# Side-chain swaps in a nanobody against a HEAT repeat protein

The starting design is a nanobody (VHH) that rests all three CDR loops on a largely helical surface of a HEAT repeat domain-containing protein from Bacillales. Every structure and binding effect described here is computed, not measured.

Target sequence: MLKETLIDLLDRDEPDYKAAADMGPQIFPYLLDITKNGGERLAPRAVYTASLIQSDKVTDVLNVLKEGASSSIPEVRVATAAAFNNQQHLGDSNSDTLKFLLNDNDMGVRKMALTSISKDEFHANDSVRSEVKKLTTTENNELRIFATEVYNKIKH

Starting design: QVQLVESGGGMVQPGGSLRLSCAASGFIFQFYDVSWVRRAPGKGPEWVSTIRAIDGSTSYADSVKGRFTISRDNAKNTLYLQMNSLKPEDTALYYCARIKWTEKGTYFDHWGQGTQVTVSS

Modelled complex:
């Protein structure tokens, strides 16, 4: 019932992410399953939905993000990097996942991780700042320029 | 699965205005930088404008600065181009395109079919 309702909201040309997130924290087990098994169409949407839900249990959203960061599908990893934009406090709680995404093989994933770190309310710890600093010397010109902009914003 | 569908083209006189739309589906629109690109008769593709996912910041080709405005509505998965003070040289097929970052730089990995804009004196 709940899972079928969730899938109906997500499996549309225009997914209803607000309605899906409004179903509340009890849908996290379904979001985790869809992140694992939903393929290119549904898995990114599940990760994004998880990022919109506020839960007293930080592990609920972190479990979905850890699964998303390990996905073989770049779109899922992009959605995972984007989740820190909506869950900015998680950077302090799961620096390892964010650092992993900053070093992803897909440049879109790395860009999205930097994007999430660049937000005004994001509070980078020393580990994340150090990782962004490393990117300021990368060979890719666009990534280096963007990482430098982000680093200058967050270095203090 | 990724689709970009442009609309809103038509024929206008010089000095006129048009608003183009691009409906996006098959991907999470708000995560991607998107652009308008045009192809005038007998010419190759020309970049017009980009709006970034990160902060909504915009950039424009010199030929359209001050006349065109790119915008996006992430809730509706729609990209817009407001074109004012149109000139005959703006006559082109206008495409909506999604930007992909790669090790070699950025490129457009998906395009719509385009919408025709004709500015005739």
């Amino acid at each position: 019932m709940l899972k079928e309702t969730l899938i109906d909201l997500l499996d549309r040309d225009e997914p209803d992410y607000k309605a899906a997130a409004d179903m509340g924290p009890q849908i996290f087990p379904y979001l985790l399953d869809i992140t694992k098994n939903g393929g290119e169409r549904l898995a990114p949407r599940a990760v994004y939905t998880a990022s919109l839900i506020q839960s007293d249990k930080v592990t609920d959203v972190l479990n979905v993000l850890k699964e998303g960061a390990s996905s073989s599908i770049p779109e899922v990893r992009v959605a995972t990097a984007a989740a820190f934009n909506n869950q900015q406090h998680l950077g302090d709680s799961n620096s390892d996942t964010l650092k992993f995404l900053l070093n992803d093989n897909d440049m879109g994933v790395r860009k999205m991780a930097l994007t999430s770190i660049s937000k005004d309310e994001f509070h980078a710890n020393d580990s994340v700042r150090s990782e962004v600093k490393k990117l300021t010397t990368t060979e890719n010109n666009e990534l280096r320029i963007f990482a430098t902009e982000v680093y200058n914003k967050i270095k203090h | 699965q990724v689709q970009l569908v442009e609309s809103g083209g038509g024929m206008v006189q010089p000095g006129g205005s048009l608003r183009l739309s691009c409906a996006a589906s098959g991907f999470i629109f708000q995560f991607y930088d998107v652009s308008w690109v045009r192809r005038a008769p007998g010419k190759g593709p020309e970049w017009v404008s980009t709006i970034r996912a990160i902060d909504g910041s915009t950039s424009y080709a010199d030929s359209v600065k001050g006349r065109f405005t790119i915008s996006r509505d992430n809730a509706k998965n729609t990209l817009y181009l407001q074109m004012n003070s149109l000139k005959p040289e703006d006559t082109a097929l206008y495409y909506c395109a999604r930007i992909k970052w790669t090790e070699k730089g950025t490129y457009f990995d998906h395009w719509g079919q385009g919408t025709q804009v004709t500015v005739s004196s």

Numbering runs sequentially along each chain, without an antibody scheme. In CDR1, I28, Q30 and F31 gather around target Y48, while D33 forms a salt bridge with target K111. I54 of CDR2 lies against target T115 and F146. In CDR3, W101 spreads across target M107, K111, E142, L143 and F146, with T102, E103 and T106 adding contacts nearby. Each trial alters the current lead, initially this design, and is compared with it.

## Trial 1: T102I

T102I in CDR3 is predicted to leave the stability of the complex about unchanged. Both residues hydrogen-bond to target N140 through the backbone, which may explain the tolerance, although two neighbouring binder residues lose some packing. T102 stays.

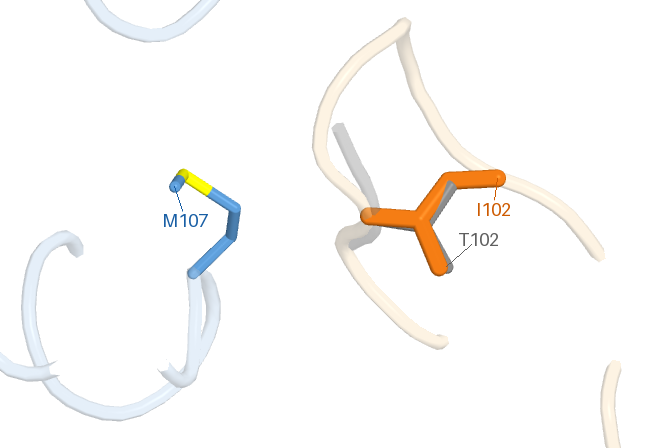
T102I near target M107, with the old side chain gray, the new one orange and the target residue blue. These views use one predicted model apiece and draw its polar contacts as dashes; only those that persist from model to model count as bonds in the text.

## Trial 2: Y32H

The CDR1 swap Y32H is predicted to stabilize the complex. Tyrosine only grazes target E75 and V78, and histidine has no persistent partner, so the benefit is probably indirect. Binder R52 gains target F146, while binder I54 exchanges that contact and a backbone hydrogen bond to target K119 for target N85 and M112. Binder F31 loses target M112. H32 is carried forward.

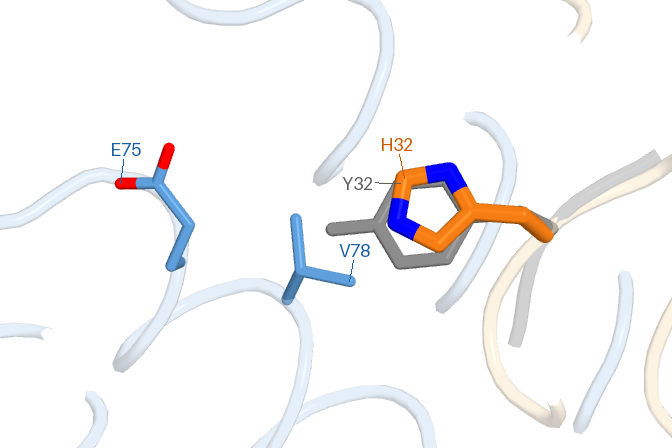
Y32H beside target E75 and V78.

## Trial 3: D33T

A large destabilization is predicted for D33T in CDR1. Neutral threonine cannot reproduce the aspartate's salt bridge to target K111, a likely cause, though the variant cannot be placed reliably enough to show its contacts. D33 stays.

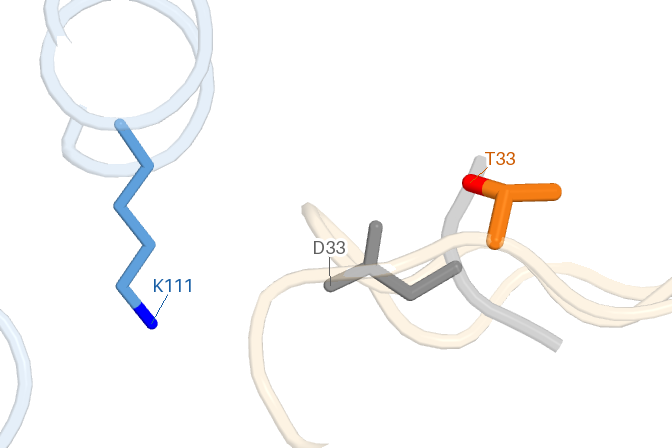
D33T with target K111.

## Trial 4: E103Y

E103Y, in CDR3, is predicted to destabilize the complex. In the current lead, the glutamate touches target M107 and forms a salt bridge with target R110. Tyrosine keeps the M107 contact and the backbone hydrogen bond to target N140, and it also leans on target N105 and hydrogen-bonds to its backbone. These additions apparently fail to repay the lost charge pair, and the swap is dropped.

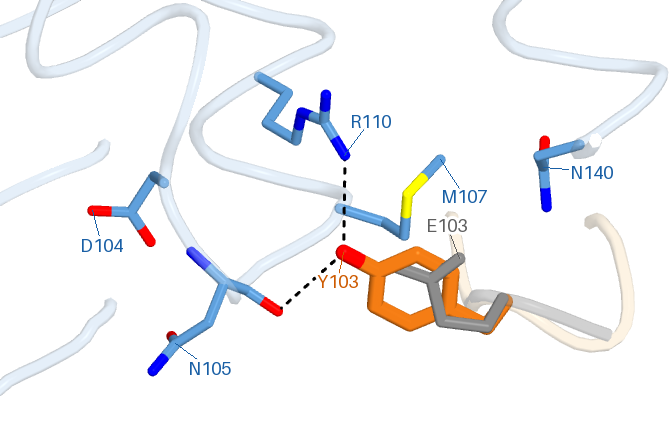
E103Y among target N105, M107, R110 and N140.

## Trial 5: E103F

With E103F, the complex is predicted to be strongly destabilized. Phenylalanine has neither glutamate's charge for target R110 nor tyrosine's hydrogen-bonding hydroxyl, which may be why it fares worse than both. Its contacts are uncertain, and E103 remains.

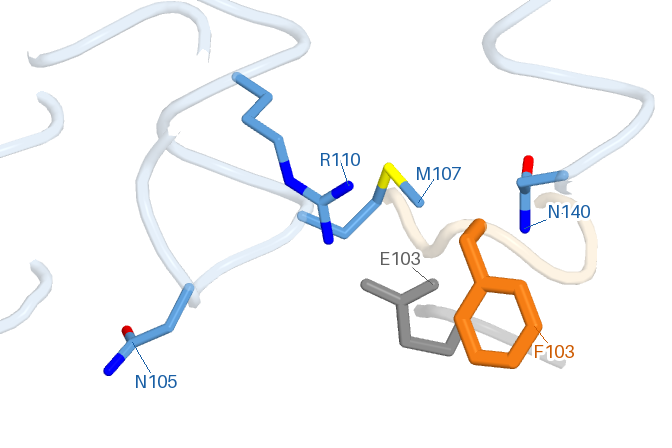
E103F laid onto the earlier design's pose, with target N105, M107, R110 and N140.

## Trial 6: T106H

The CDR3 swap T106H is predicted to destabilize the complex greatly. Threonine sits against target E142 and hydrogen-bonds to it through both side chain and backbone. A bulkier ring may not fit this close arrangement, although no dependable structure confirms that. T106 is retained.

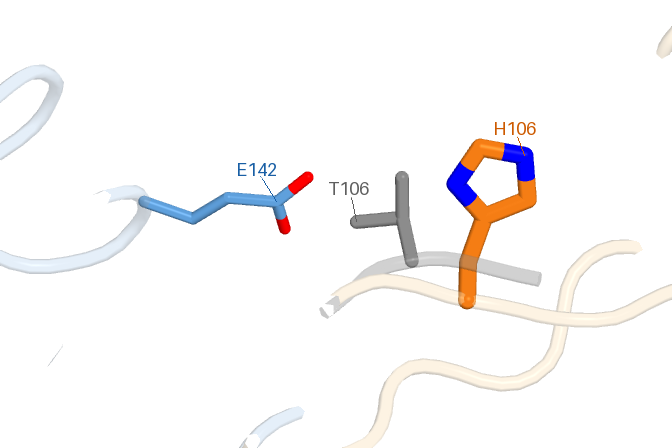
T106H next to target E142.

## Trial 7: W101S

W101S brings a severe predicted destabilization. The CDR3 tryptophan covers target M107, K111, E142 and F146, a patch where nonpolar groups and the carbon stems of charged side chains suit a broad ring. Serine presumably leaves it bare. The variant has no well-defined binding mode and is discarded.

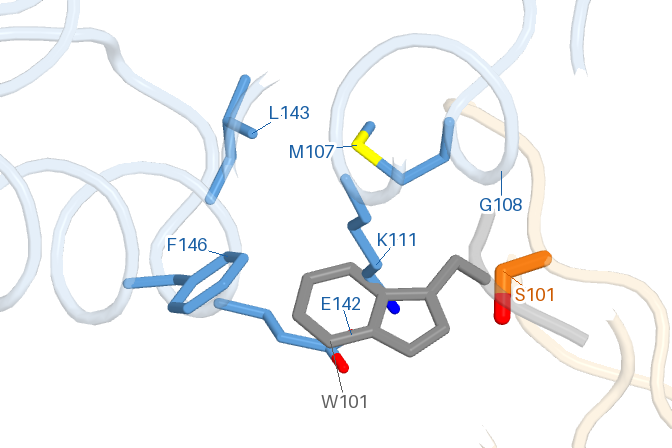
W101S amid target M107, K111, E142, L143 and F146.

## Trial 8: D33Q

D33Q is predicted to destabilize the complex sharply. Glutamine can form hydrogen bonds but offers target K111 no opposite charge, and the variant's placement is unclear. Since both a short and a longer neutral side chain fail here, charge seems to be what matters. The current lead keeps D33.

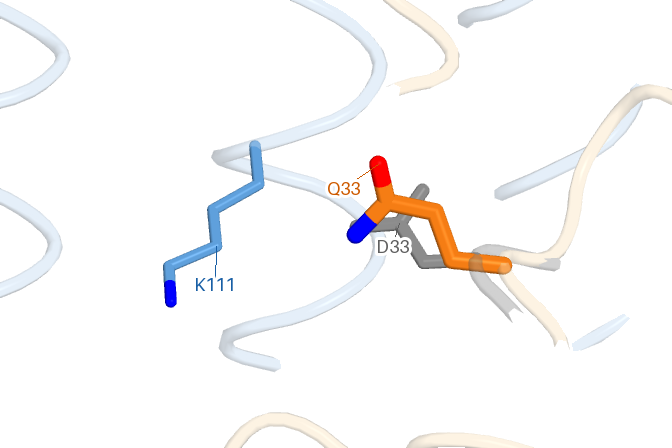
D33Q with target K111.

## Trial 9: Q30W

For Q30W in CDR1, the prediction is a much less stable complex. In the current lead, glutamine only brushes target Y17 and Y48, so lost contacts hardly explain the result. Tryptophan may crowd the site or distort the loop, but its position is unresolved. The swap is not kept.

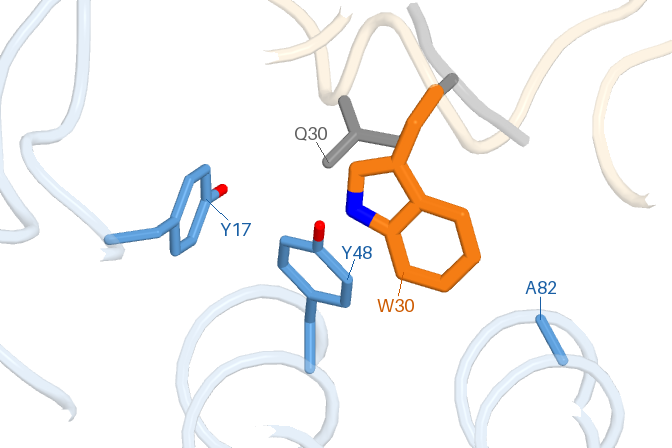
Q30W near target Y17, Y48 and A82.

## Trial 10: E103W

E103W is predicted to destabilize the complex markedly. No trustworthy arrangement emerges, but like the other aromatics tried here, tryptophan adds bulk and removes the charge that pairs with target R110. Both changes may contribute. Glutamate stays.

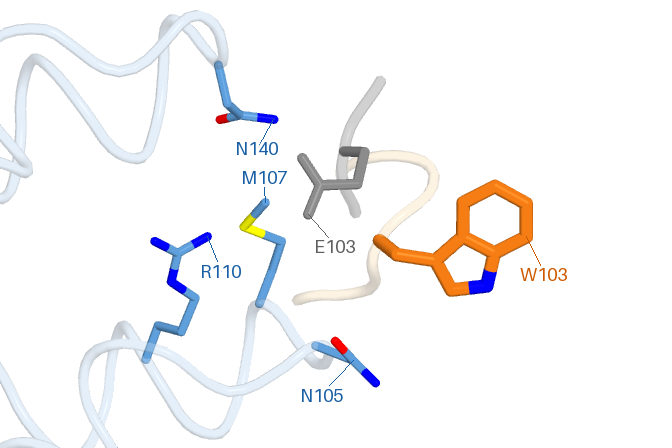
E103W with target N105, M107, R110 and N140.

## Trial 11: I54T

The CDR2 swap I54T carries a large predicted loss of stability. Isoleucine nestles among target N85, M112, T115 and K119. Threonine is similarly branched but smaller and more polar, suggesting that this site needs nonpolar bulk, though the new contacts cannot be established. I54 remains.

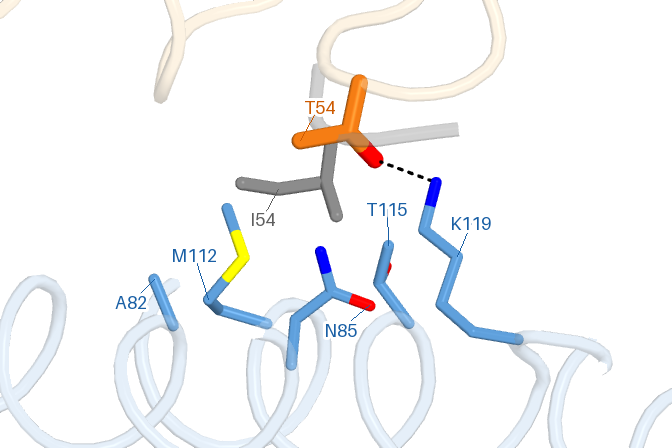
I54T among target A82, N85, M112, T115 and K119.

## Trial 12: Q30P

Q30P is predicted to stabilize the complex greatly. Glutamine skims target Y17 and Y48, and proline merely skims Y48, so direct contact does not explain the gain. Nearby, however, binder I28 gains packing against target Y48. Proline restricts the backbone and may hold CDR1 in a favorable shape, without the bulk of the tryptophan tried earlier. This variant becomes the current lead.

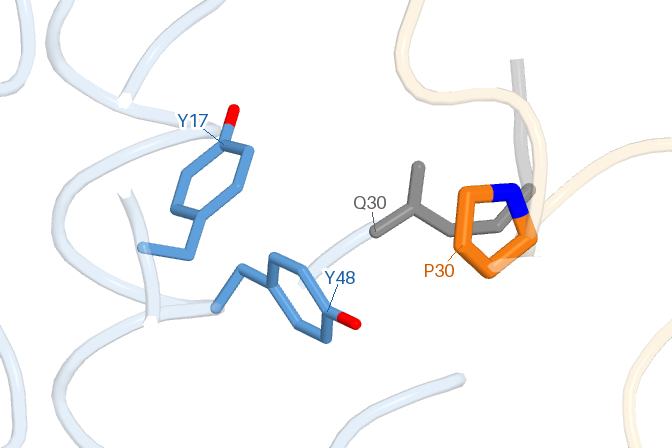
Q30P beside target Y17 and Y48.

## Trial 13: D55L

In CDR2, D55L is predicted to destabilize the complex. Aspartate hydrogen-bonds to target S118, whereas leucine cannot and finds no lasting contact. That loss is a plausible cause, although contacts shift both ways elsewhere: binder F31 regains target M112, for example, while binder T106 loses a hydrogen bond to target E142. D55 is kept.

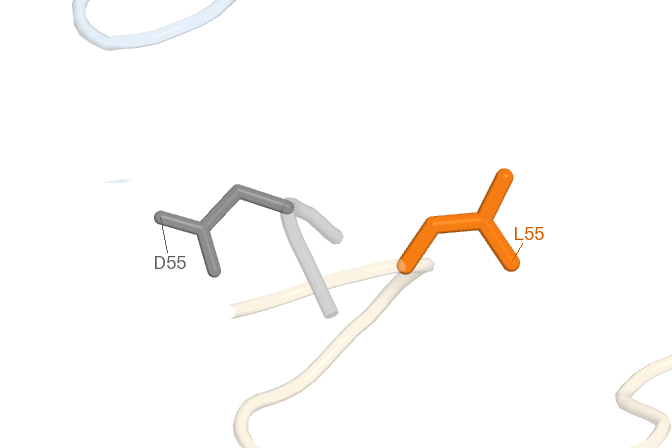
D55L with the old binder laid onto the new pose and no target residue close enough to draw.

## Trial 14: I54W

I54W makes little difference to predicted stability. Tryptophan keeps target N85 but trades target M112 and T115 for Y48. Meanwhile binder F31 picks up target M112, and binder D55 loses its bond to target S118. Gains and losses appear to cancel, consistent with a site that accepts different large nonpolar residues. The current lead is unchanged.

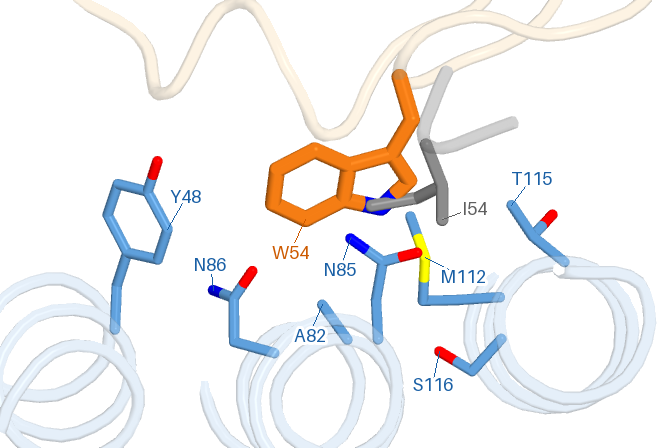
I54W among target Y48, N85, M112 and T115.

## Trial 15: E103S

A less stable complex is predicted with E103S. Serine preserves the backbone hydrogen bond to target N140 but gives up target M107 and the salt bridge to R110. Because a small residue also loses, bulk alone is unlikely to explain the aromatic results. E103 stays.

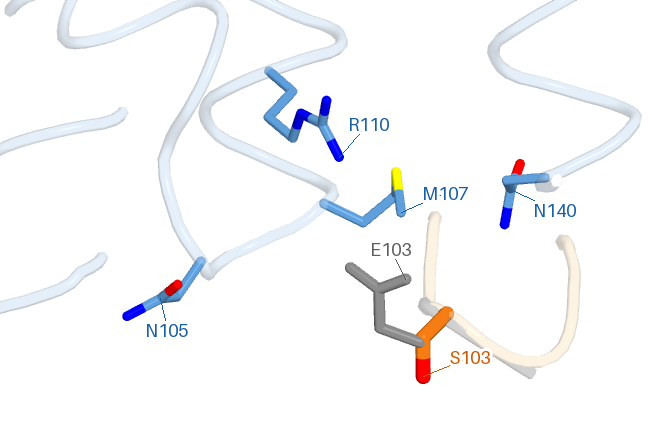
E103S with target N105, M107, R110 and N140.

## Trial 16: R52K

R52K in CDR2 is predicted to destabilize the complex. Arginine lies along target T115 and F146 and forms a salt bridge with target E149, while lysine scarcely reaches the latter two. The charge is unchanged, so arginine's length and flat guanidinium group probably matter. R52 is retained.

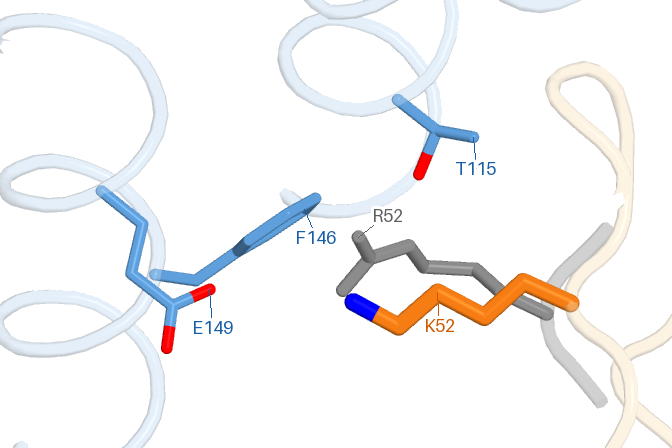
R52K near target T115, F146 and E149.

## Trial 17: F31L

The CDR1 swap F31L is predicted to stabilize the complex. Leucine keeps phenylalanine's contacts with target Y48 and A79 and relinquishes target A82. A smaller nonpolar side chain may fit these helices more comfortably, but the contacts alone do not account for the gain. L31 is carried forward.

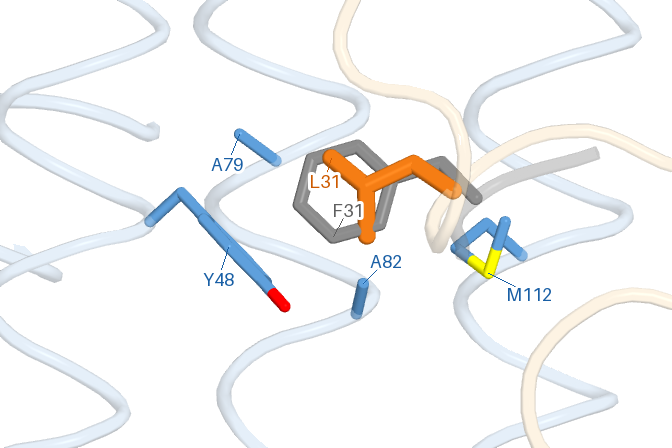
F31L with target Y48, A79, A82 and M112.

## The resulting design: Y32H, Q30P and F31L

The best design overall combines these three CDR1 swaps. It is predicted to form a far more stable complex than the start, and its interface is modelled with confidence.

Final design: QVQLVESGGGMVQPGGSLRLSCAASGFIFPLHDVSWVRRAPGKGPEWVSTIRAIDGSTSYADSVKGRFTISRDNAKNTLYLQMNSLKPEDTALYYCARIKWTEKGTYFDHWGQGTQVTVSS

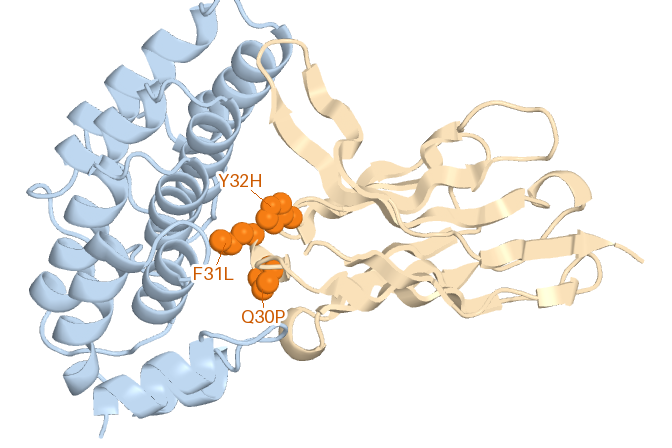
The whole final complex, with the target pale blue, the binder pale orange and side chains that differ from the start as orange spheres.

## What this target wants from a binder

The predictions favor acidic residues at binder positions 33 and 103, opposite target K111 and R110; every neutral replacement tried there loses ground. They also favor broad nonpolar coverage, from W101 over target M107, K111, E142 and F146, and from isoleucine or tryptophan at position 54 near target N85. Binder T106 supplies a compact hydrogen-bonding group for target E142, and R52 the reach to meet target F146. Aspartate is preferred to leucine at position 55, while position 102 accepts either threonine or isoleucine.

Around target Y48, the preferred CDR1 combines nonpolar I28 with rigid P30 and moderately sized L31, with H32 apparently helping indirectly. The predictions argue against neutralizing either acidic anchor, putting small polar residues at 54 or 101, shortening R52 to lysine, or introducing bulky aromatic rings at 30 or 106.